The starting design, a 74-residue minibinder, sat with its first strand paired along a loop of the target, a Lon N-terminal domain-containing protein from Gammaproteobacteria. All structures and binding outcomes described here were computed, not measured.

Target sequence: MQEFAKIAIFPIPDMVAFPGTEVPLHVFEPRYRKMVEESVARNQMIAVCNIEKQISPAKKNSSLQEVLTSNQATYQPRTIFSAGFCNPPEKTKDGRLYVTINIAQRYKLIEEIQTLPYRIAKCSELHDDSTESEALVPLQTKIVNSLTMLTSLESPPQVNGFDRISWLSVDPISFSFKIFQLLRFDSETMQTLLEMTNPKQRLNTISEILNQI

Starting design: GRIREEIFFYDEDGDVLVVLAIEVTDDDDEDANEPFIPLPGYETVNFNGDDDDNDSIDAKGRRYRVRYFRPKKQ

Co-folded model of the target and the binder:
Amino acid sequence: MQEFAKIAIFPIPDMVAFPGTEVPLHVFEPRYRKMVEESVARNQMIAVCNIEKQISPAKKNSSLQEVLTSNQATYQPRTIFSAGFCNPPEKTKDGRLYVTINIAQRYKLIEEIQTLPYRIAKCSELHDDSTESEALVPLQTKIVNSLTMLTSLESPPQVNGFDRISWLSVDPISFSFKIFQLLRFDSETMQTLLEMTNPKQRLNTISEILNQI
Amino acid sequence: GRIREEIFFYDEDGDVLVVLAIEVTDDDDEDANEPFIPLPGYETVNFNGDDDDNDSIDAKGRRYRVRYFRPKKQ
Repeated sequence: MQEFAKIAIFPIPDMVAFPGTEVPLHVFEPRYRKMVEESVARNQMIAVCNIEKQISPAKKNSSLQEVLTSNQATYQPRTIFSAGFCNPPEKTKDGRLYVTINIAQRYKLIEEIQTLPYRIAKCSELHDDSTESEALVPLQTKIVNSLTMLTSLESPPQVNGFDRISWLSVDPISFSFKIFQLLRFDSETMQTLLEMTNPKQRLNTISEILNQI
Repeated sequence: GRIREEIFFYDEDGDVLVVLAIEVTDDDDEDANEPFIPLPGYETVNFNGDDDDNDSIDAKGRRYRVRYFRPKKQ
């Protein structure tokens, strides 16, 4: 029996967020300001979604109508993304919103139920395959050691270094997501990692990328 | 090909203090050799007062660049 959630869709080029992370955003477009305000009022999740790469630009943008139509065609979201709840927004003097989205889970888009002024979709949660967490600890440790070494060699002077002990205490599956609060790869790599339902494969891939440095 | 990694460091309030950015590029792919520019809303920071661009060659003969970014103040 699969349960569905109604989720507001925020397509953002090259943005991939992971469960257990916080995503700060500056929101200034009227449609997305409306989305934030309504989602907070409704206690509705907002998805942070990467978009398709090969989106052709519209012909000459000569009107607001053409920009709105081109944006819909240009900014089609990827069908796997993450979502969470938005804190009450902070509003600037010039009307922009500062928000933080606390990412909870991954989702797959099932069916769009609203297109304008912003998208709302029926989504199902994307779960990992069953895996024993203890079998993942060696991979978690390898990643933490790689990050400890990299930051000890290249740390800027104003930081206390990488908190090895805290990161080793996180459950390995949770670690495989939460580490992206501080670690970022190219957006396509991040999207591929988000889509992996095999946590061992995800951790192996993170380790392999770090080893290339 | 090109590999870029960024590691974010946070202050006590949970705001970004500085970003360590590392880019590794194959020697034979020079058309992908764009300036190493920061993420939107970030600026490059110099800690040592030497050259801003600390290029080197890694153990595999690839170009290795290290940069530090911080959020712009507005």

Binder Glu6 and Phe8 made backbone hydrogen bonds with target Arg184 and Leu182, respectively. Binder Ile3, Glu5, Ile22 and Val24 gathered around the target's terminal Ile213, while Ile7 and Phe9 lay against its helix at Thr151. Other binder side chains met the target stretch from Glu154 to Gln158. Each design carried replacements in the binder and was compared with its parent, the best design up to that point.

Methionine in place of Leu39, with alanine in place of Tyr68, put the design far below the parent in predicted binding. Tyr68 had hydrogen-bonded to the backbone of target Glu154 and rested on Pro156, whereas the loop residue Leu39 only grazed target Arg184. No reliable pose emerged. Loss of the tyrosine was the likelier cause, although it was not tested alone.

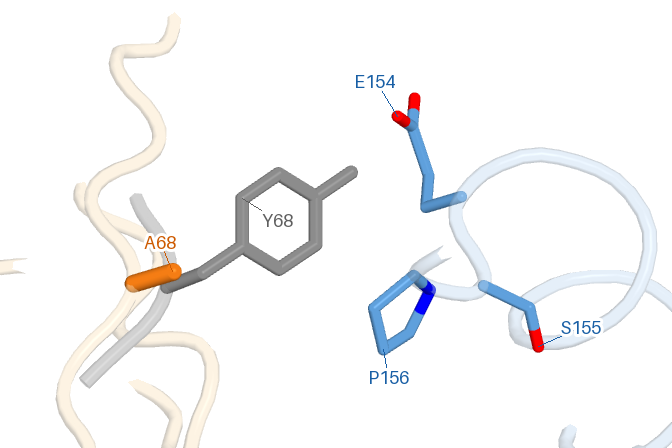
Alanine in place of Tyr68, overlaid on the parent's pose near target Glu154 and Pro156, with the old side chain gray, the new one orange and the target blue. Only one of the repeated predictions is pictured each time, with dashes for its possible hydrogen bonds; a bond that most other predictions lack is treated as absent in the text.

Relative to the parent, tyrosine in place of Glu6 made a far poorer predicted binder, with no dependable placement on the target. Glu6 had formed a salt bridge with target Arg184, which a neutral tyrosine cannot make. That charge pair may have mattered in this particular parent.

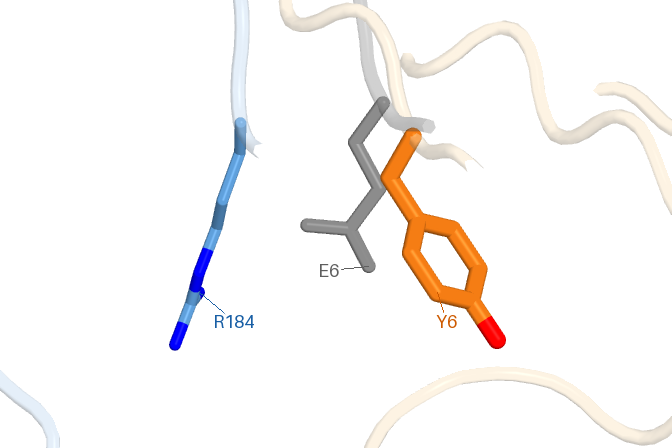
Tyrosine in place of Glu6, beside target Arg184.

Tryptophan in place of Glu5, together with tyrosine in place of Leu20, was expected to weaken binding greatly. Glu5 had lain against target Phe185 and Ile213, and Leu20, on the second strand, against target Glu154. The larger rings may have crowded these sites, but the complex was too uncertain to show it.

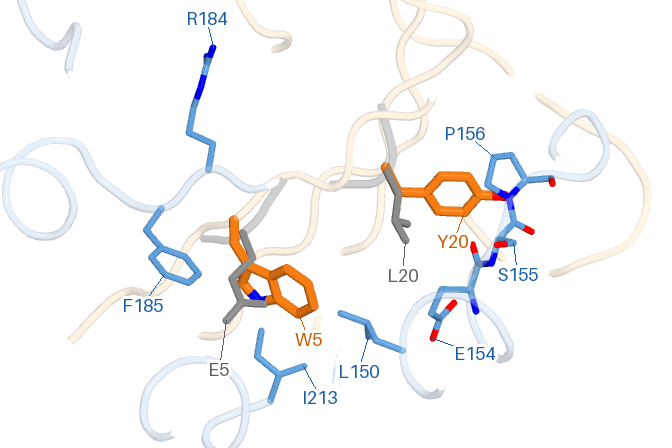
Tryptophan in place of Glu5 and tyrosine in place of Leu20, overlaid on the parent's pose near target Glu154, Phe185 and Ile213.

With phenylalanine in place of Tyr10 and leucine in place of Val18, the binder was predicted to hold the target far less firmly, and its position was unresolved. Phenylalanine lacks the hydroxyl available to Tyr10 for its hydrogen bond to the backbone of target Gln181, and leucine added bulk where Val18 had met target Pro156. Either could have contributed.

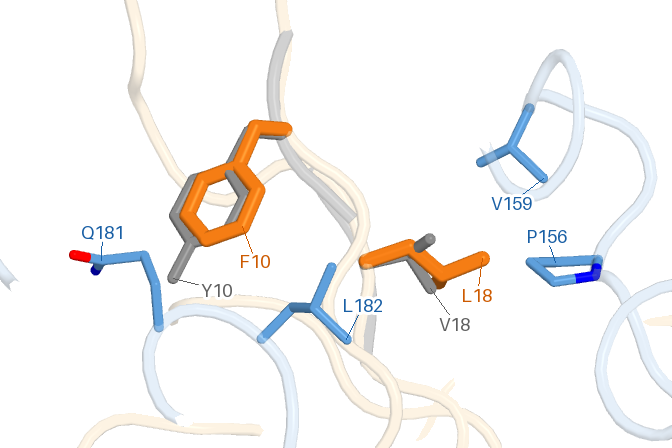
Phenylalanine in place of Tyr10 and leucine in place of Val18, overlaid on the parent's pose near target Pro156 and Gln181.

Tyrosine in place of Glu6, now paired with isoleucine in place of Val24, ranked far below the parent in computed binding and gave no trustworthy pose. The salt bridge to target Arg184 was again forfeited, and a slightly larger side chain where Val24 had touched target Ile213 did not compensate.

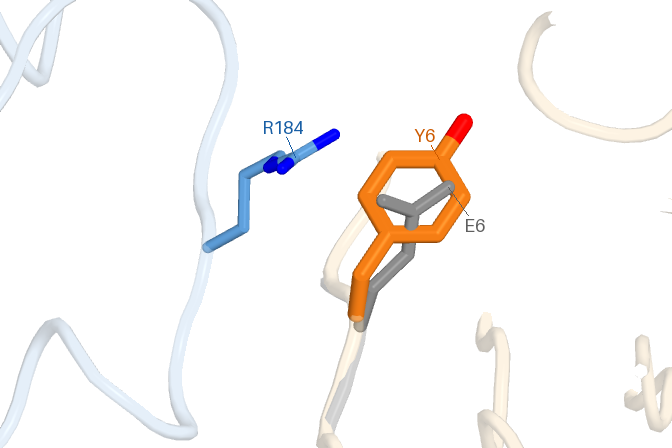
Tyrosine in place of Glu6, overlaid on the parent's pose beside target Arg184.

Compared with the parent, arginine in place of Tyr64 made a better predicted binder, and this design became the new parent. On the fifth strand, the tyrosine's hydrogen bond to target Glu154 gave way to a salt bridge, and the arginine also hydrogen-bonded to the backbone of target Ile213. A long, positively charged side chain apparently suited the span between these two groups. Elsewhere, binder Glu5 gained contact with target Leu183.

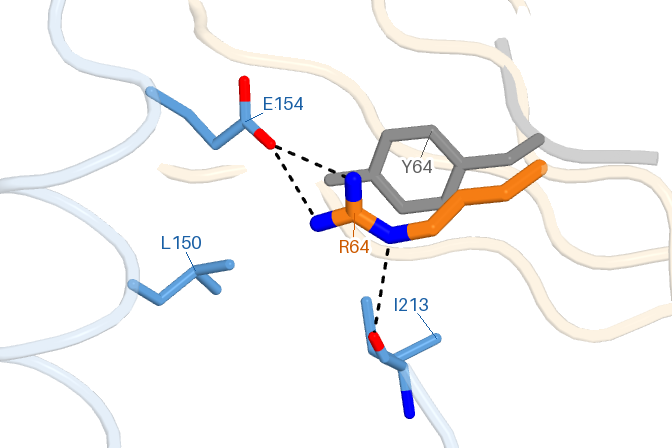
Arginine in place of Tyr64, with target Leu150, Glu154 and Ile213.

Arginine in place of Phe9 and lysine in place of Val66 were together expected to weaken binding sharply. Phe9 had covered target Thr151 and Val159, and Val66 had leaned on target Glu154. No clear binding mode remained. Putting a charge into the phenylalanine's largely nonpolar site was plausibly costly, though the lysine's share was unknown.

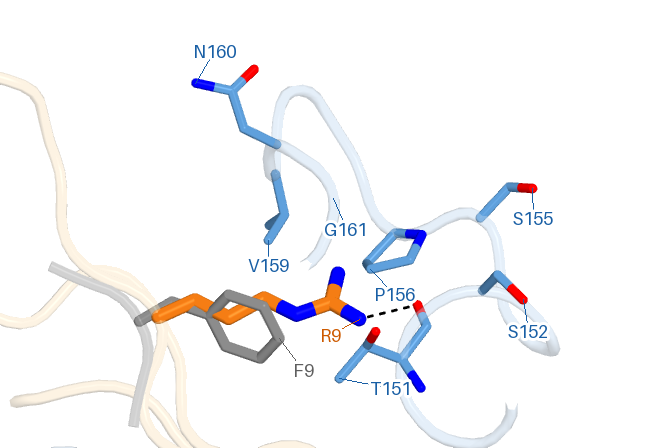
Arginine in place of Phe9, near target Thr151, Pro156, Val159 and Gly161.

With tyrosine in place of Ile7 and phenylalanine in place of Ile22, the modelled binder held the target much less firmly and could not be placed reliably. Both isoleucines had contacted target Leu150, with Ile7 also reaching Thr151 and Ile22 reaching Ile213. This hydrophobic patch may have lacked room for one or both rings.

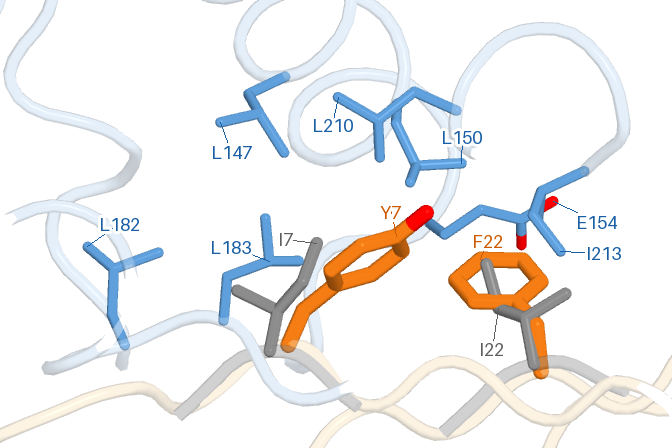
Tyrosine in place of Ile7 and phenylalanine in place of Ile22, overlaid on the parent's pose near target Leu147, Leu150 and Ile213.

Valine in place of Phe9, with tyrosine in place of Arg64, put predicted binding far below the parent's and left the pose uncertain. Restoring the tyrosine removed the salt bridge to target Glu154, undoing the earlier gain. Valine was probably also too short to cover target Thr151 and Val159 as the phenylalanine had.

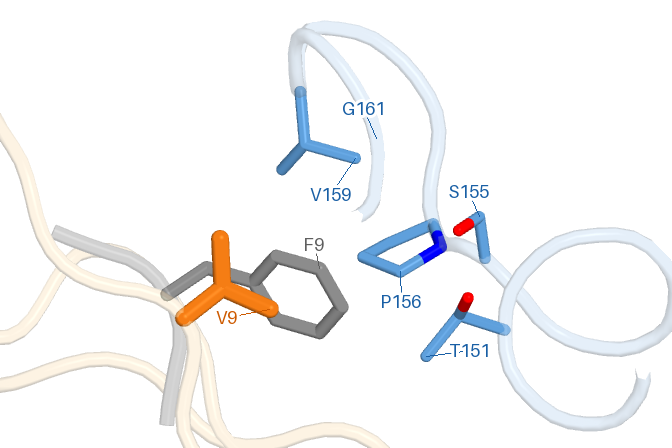
Valine in place of Phe9, overlaid on the parent's pose near target Thr151 and Val159.

Relative to the parent, valine in place of Glu5 and tyrosine in place of Glu6 made a better predicted binder, and both were carried forward. Val5 lost contact with target Leu183 but kept Phe185 and Ile213, nonpolar neighbours likely to prefer it to a carboxylate. Tyr6 retained the backbone hydrogen bond to target Arg184 and packed against that residue. Binder Ile7 shifted from target Leu150 to Leu147, and binder Ile22 also left Leu150.

The same tyrosine had fared badly twice, but in the Arg64 parent Glu6 no longer formed its salt bridge, so there was perhaps less to lose. Alternatively, the valine may have supplied the whole gain; no design separated the two.

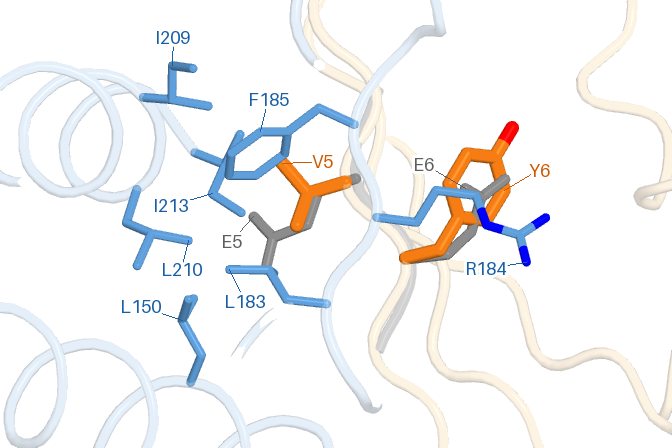
Valine in place of Glu5 and tyrosine in place of Glu6, with target Leu183, Arg184, Phe185 and Ile213.

Tryptophan in place of Phe8, with methionine in place of Val18, was expected to leave binding about as it was, and the parent was kept. Trp8 preserved the backbone hydrogen bond to target Leu182 and the packing against Leu182 and Arg184, while Met18 traded target Pro156 for Val159. The extra size brought no evident benefit.

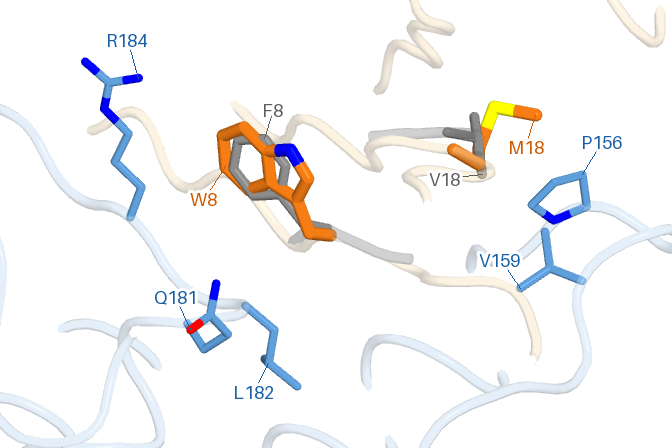
Tryptophan in place of Phe8 and methionine in place of Val18, with target Pro156, Val159, Leu182 and Arg184.

With histidine in place of Tyr68, the binder was predicted to hold the target about as firmly, and the replacement was not adopted. Histidine reproduced both the hydrogen bond to the backbone of target Glu154 and the contact with Pro156, and binder Phe47 picked up target Gln158. A ring able to donate a hydrogen bond, which alanine had lacked, seemed sufficient here.

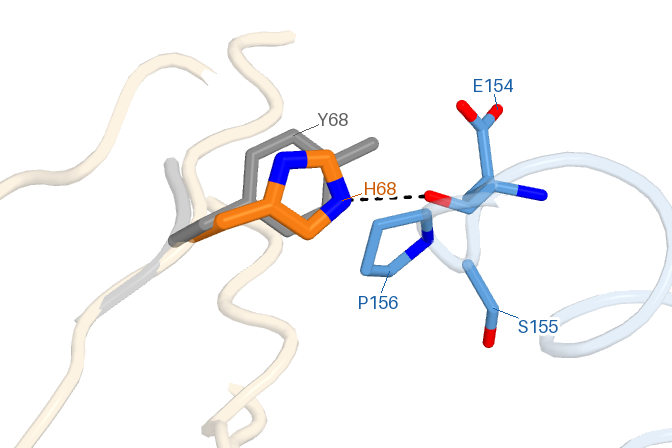
Histidine in place of Tyr68, with target Glu154, Ser155 and Pro156.

Methionine in place of Tyr10 and threonine in place of Val24 ranked roughly level with the parent in computed binding, and neither was retained. Met10 lay against target Gln181 but gave up the tyrosine's hydrogen bond and its contact with Leu182. Thr24 stayed on target Ile213 and added a hydrogen bond to the backbone of Gln212, possibly offsetting that loss.

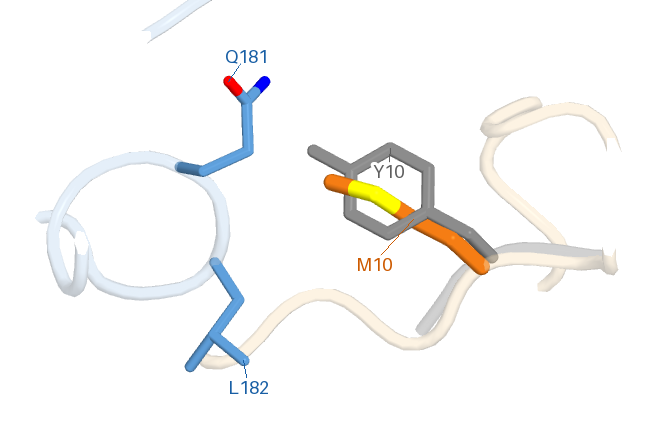
Methionine in place of Tyr10, with target Gln181 and Leu182.

Against the same parent, valine in place of Ile7 and methionine in place of Tyr10 made an about equivalent predicted binder, which was set aside. Val7 only brushed the site around target Leu147 and Thr151, and Met10 again rested on target Gln181. Binder Ile22 regained target Leu150, while binder Ile3 lost target Ile213. Even without Thr24, the Tyr10 hydrogen bond appeared dispensable in this parent.

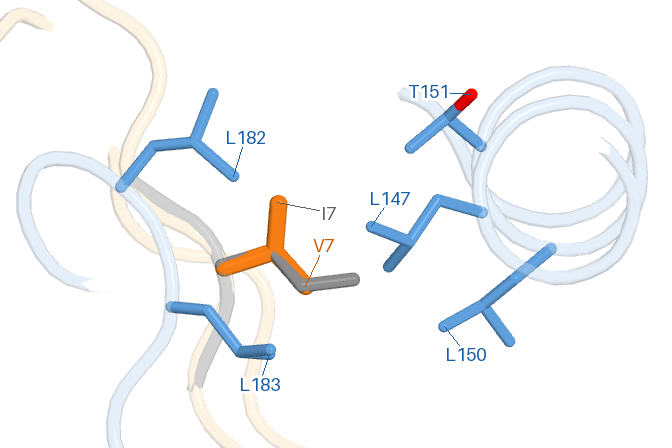
Valine in place of Ile7, among target Leu147, Leu150, Thr151, Leu182 and Leu183.

Isoleucine in place of Tyr6, with lysine in place of Arg64, was expected to weaken binding. Ile6 kept the tyrosine's contacts with target Arg184, but Lys64 scarcely reached target Glu154 and Ile213, losing both the salt bridge and the hydrogen bond. Binder Ile3 and Ile7 also lost target Ile213 and Leu147, respectively. The contacts pointed to the shorter lysine, although its effect was not isolated.

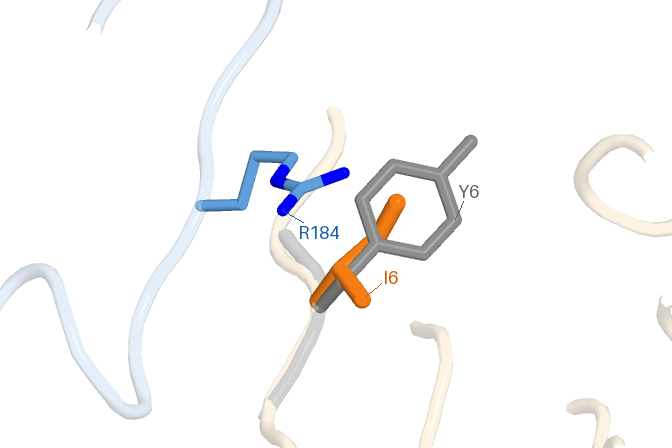
Isoleucine in place of Tyr6, beside target Arg184.

With valine in place of Phe47, the modelled binder held the target about as firmly, and the parent stood. The phenylalanine had reached from a loop to target Pro156 and Pro157, whereas valine made no consistent contact, suggesting that this packing contributed little.

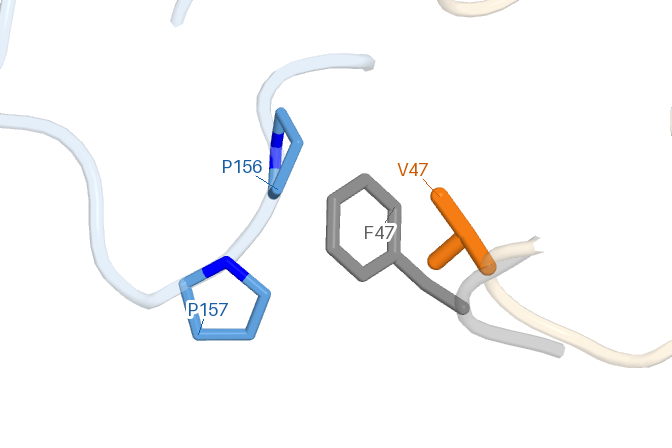
Valine in place of Phe47, near target Pro156 and Pro157.

Glutamine in place of Leu20 came out about level with the parent in predicted binding and was not kept. The leucine's packing against target Glu154 was exchanged for a hydrogen bond to the backbone of target Leu150, and binder Val66 also lost touch with Glu154. The polar gain may have balanced the lost packing.

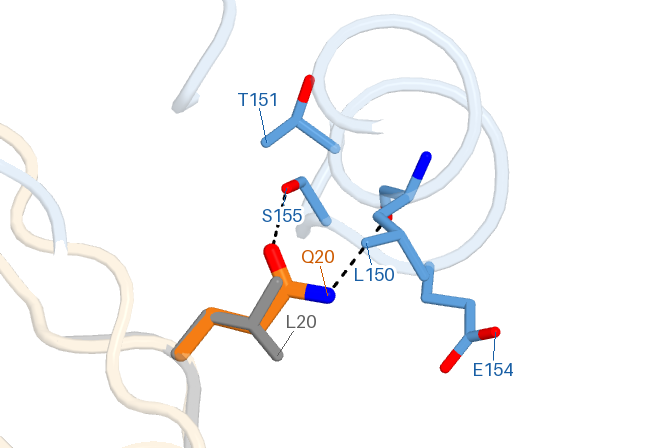
Glutamine in place of Leu20, with target Leu150, Thr151 and Glu154.

The best design overall carried valine in place of Glu5, tyrosine in place of Glu6 and arginine in place of Tyr64. It ranked far above the starting design in predicted binding, and its interface was modelled with confidence.

Final design: GRIRVYIFFYDEDGDVLVVLAIEVTDDDDEDANEPFIPLPGYETVNFNGDDDDNDSIDAKGRRRRVRYFRPKKQ

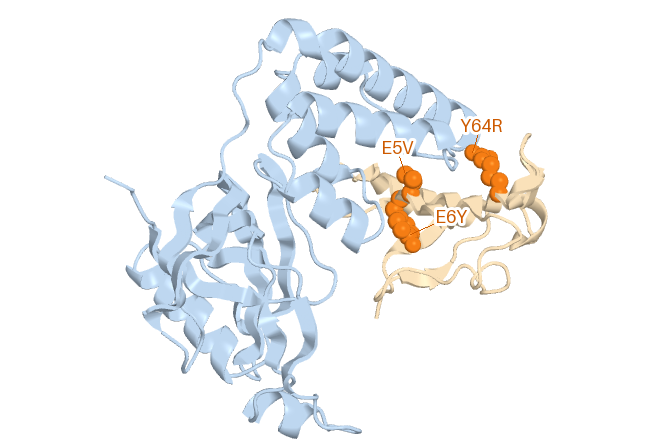
The final complex, with the target pale blue, the binder pale orange and the side chains that differ from the start shown as orange spheres.

Overall, the predictions favored a binder strand paired through positions 6 and 8 with the backbone of target Arg184 and Leu182, and an arginine at 64 linking target Glu154 to Ile213. With that arginine present, they favored valine at 5, against target Phe185 and Ile213, together with tyrosine at 6. The better designs also kept aliphatic side chains at 7 and 22, an aromatic ring at 8, phenylalanine at 9 and a hydrogen-bonding ring at 68, while positions 10, 18, 20, 24 and 47 tolerated some variation. The predictions disfavored tyrosine at 6 while Glu6 still formed its salt bridge. On the evidence of paired replacements only, they also argued against large rings at 5, 7, 20 and 22, a charged or small residue at 9, lysine at 64 and alanine at 68.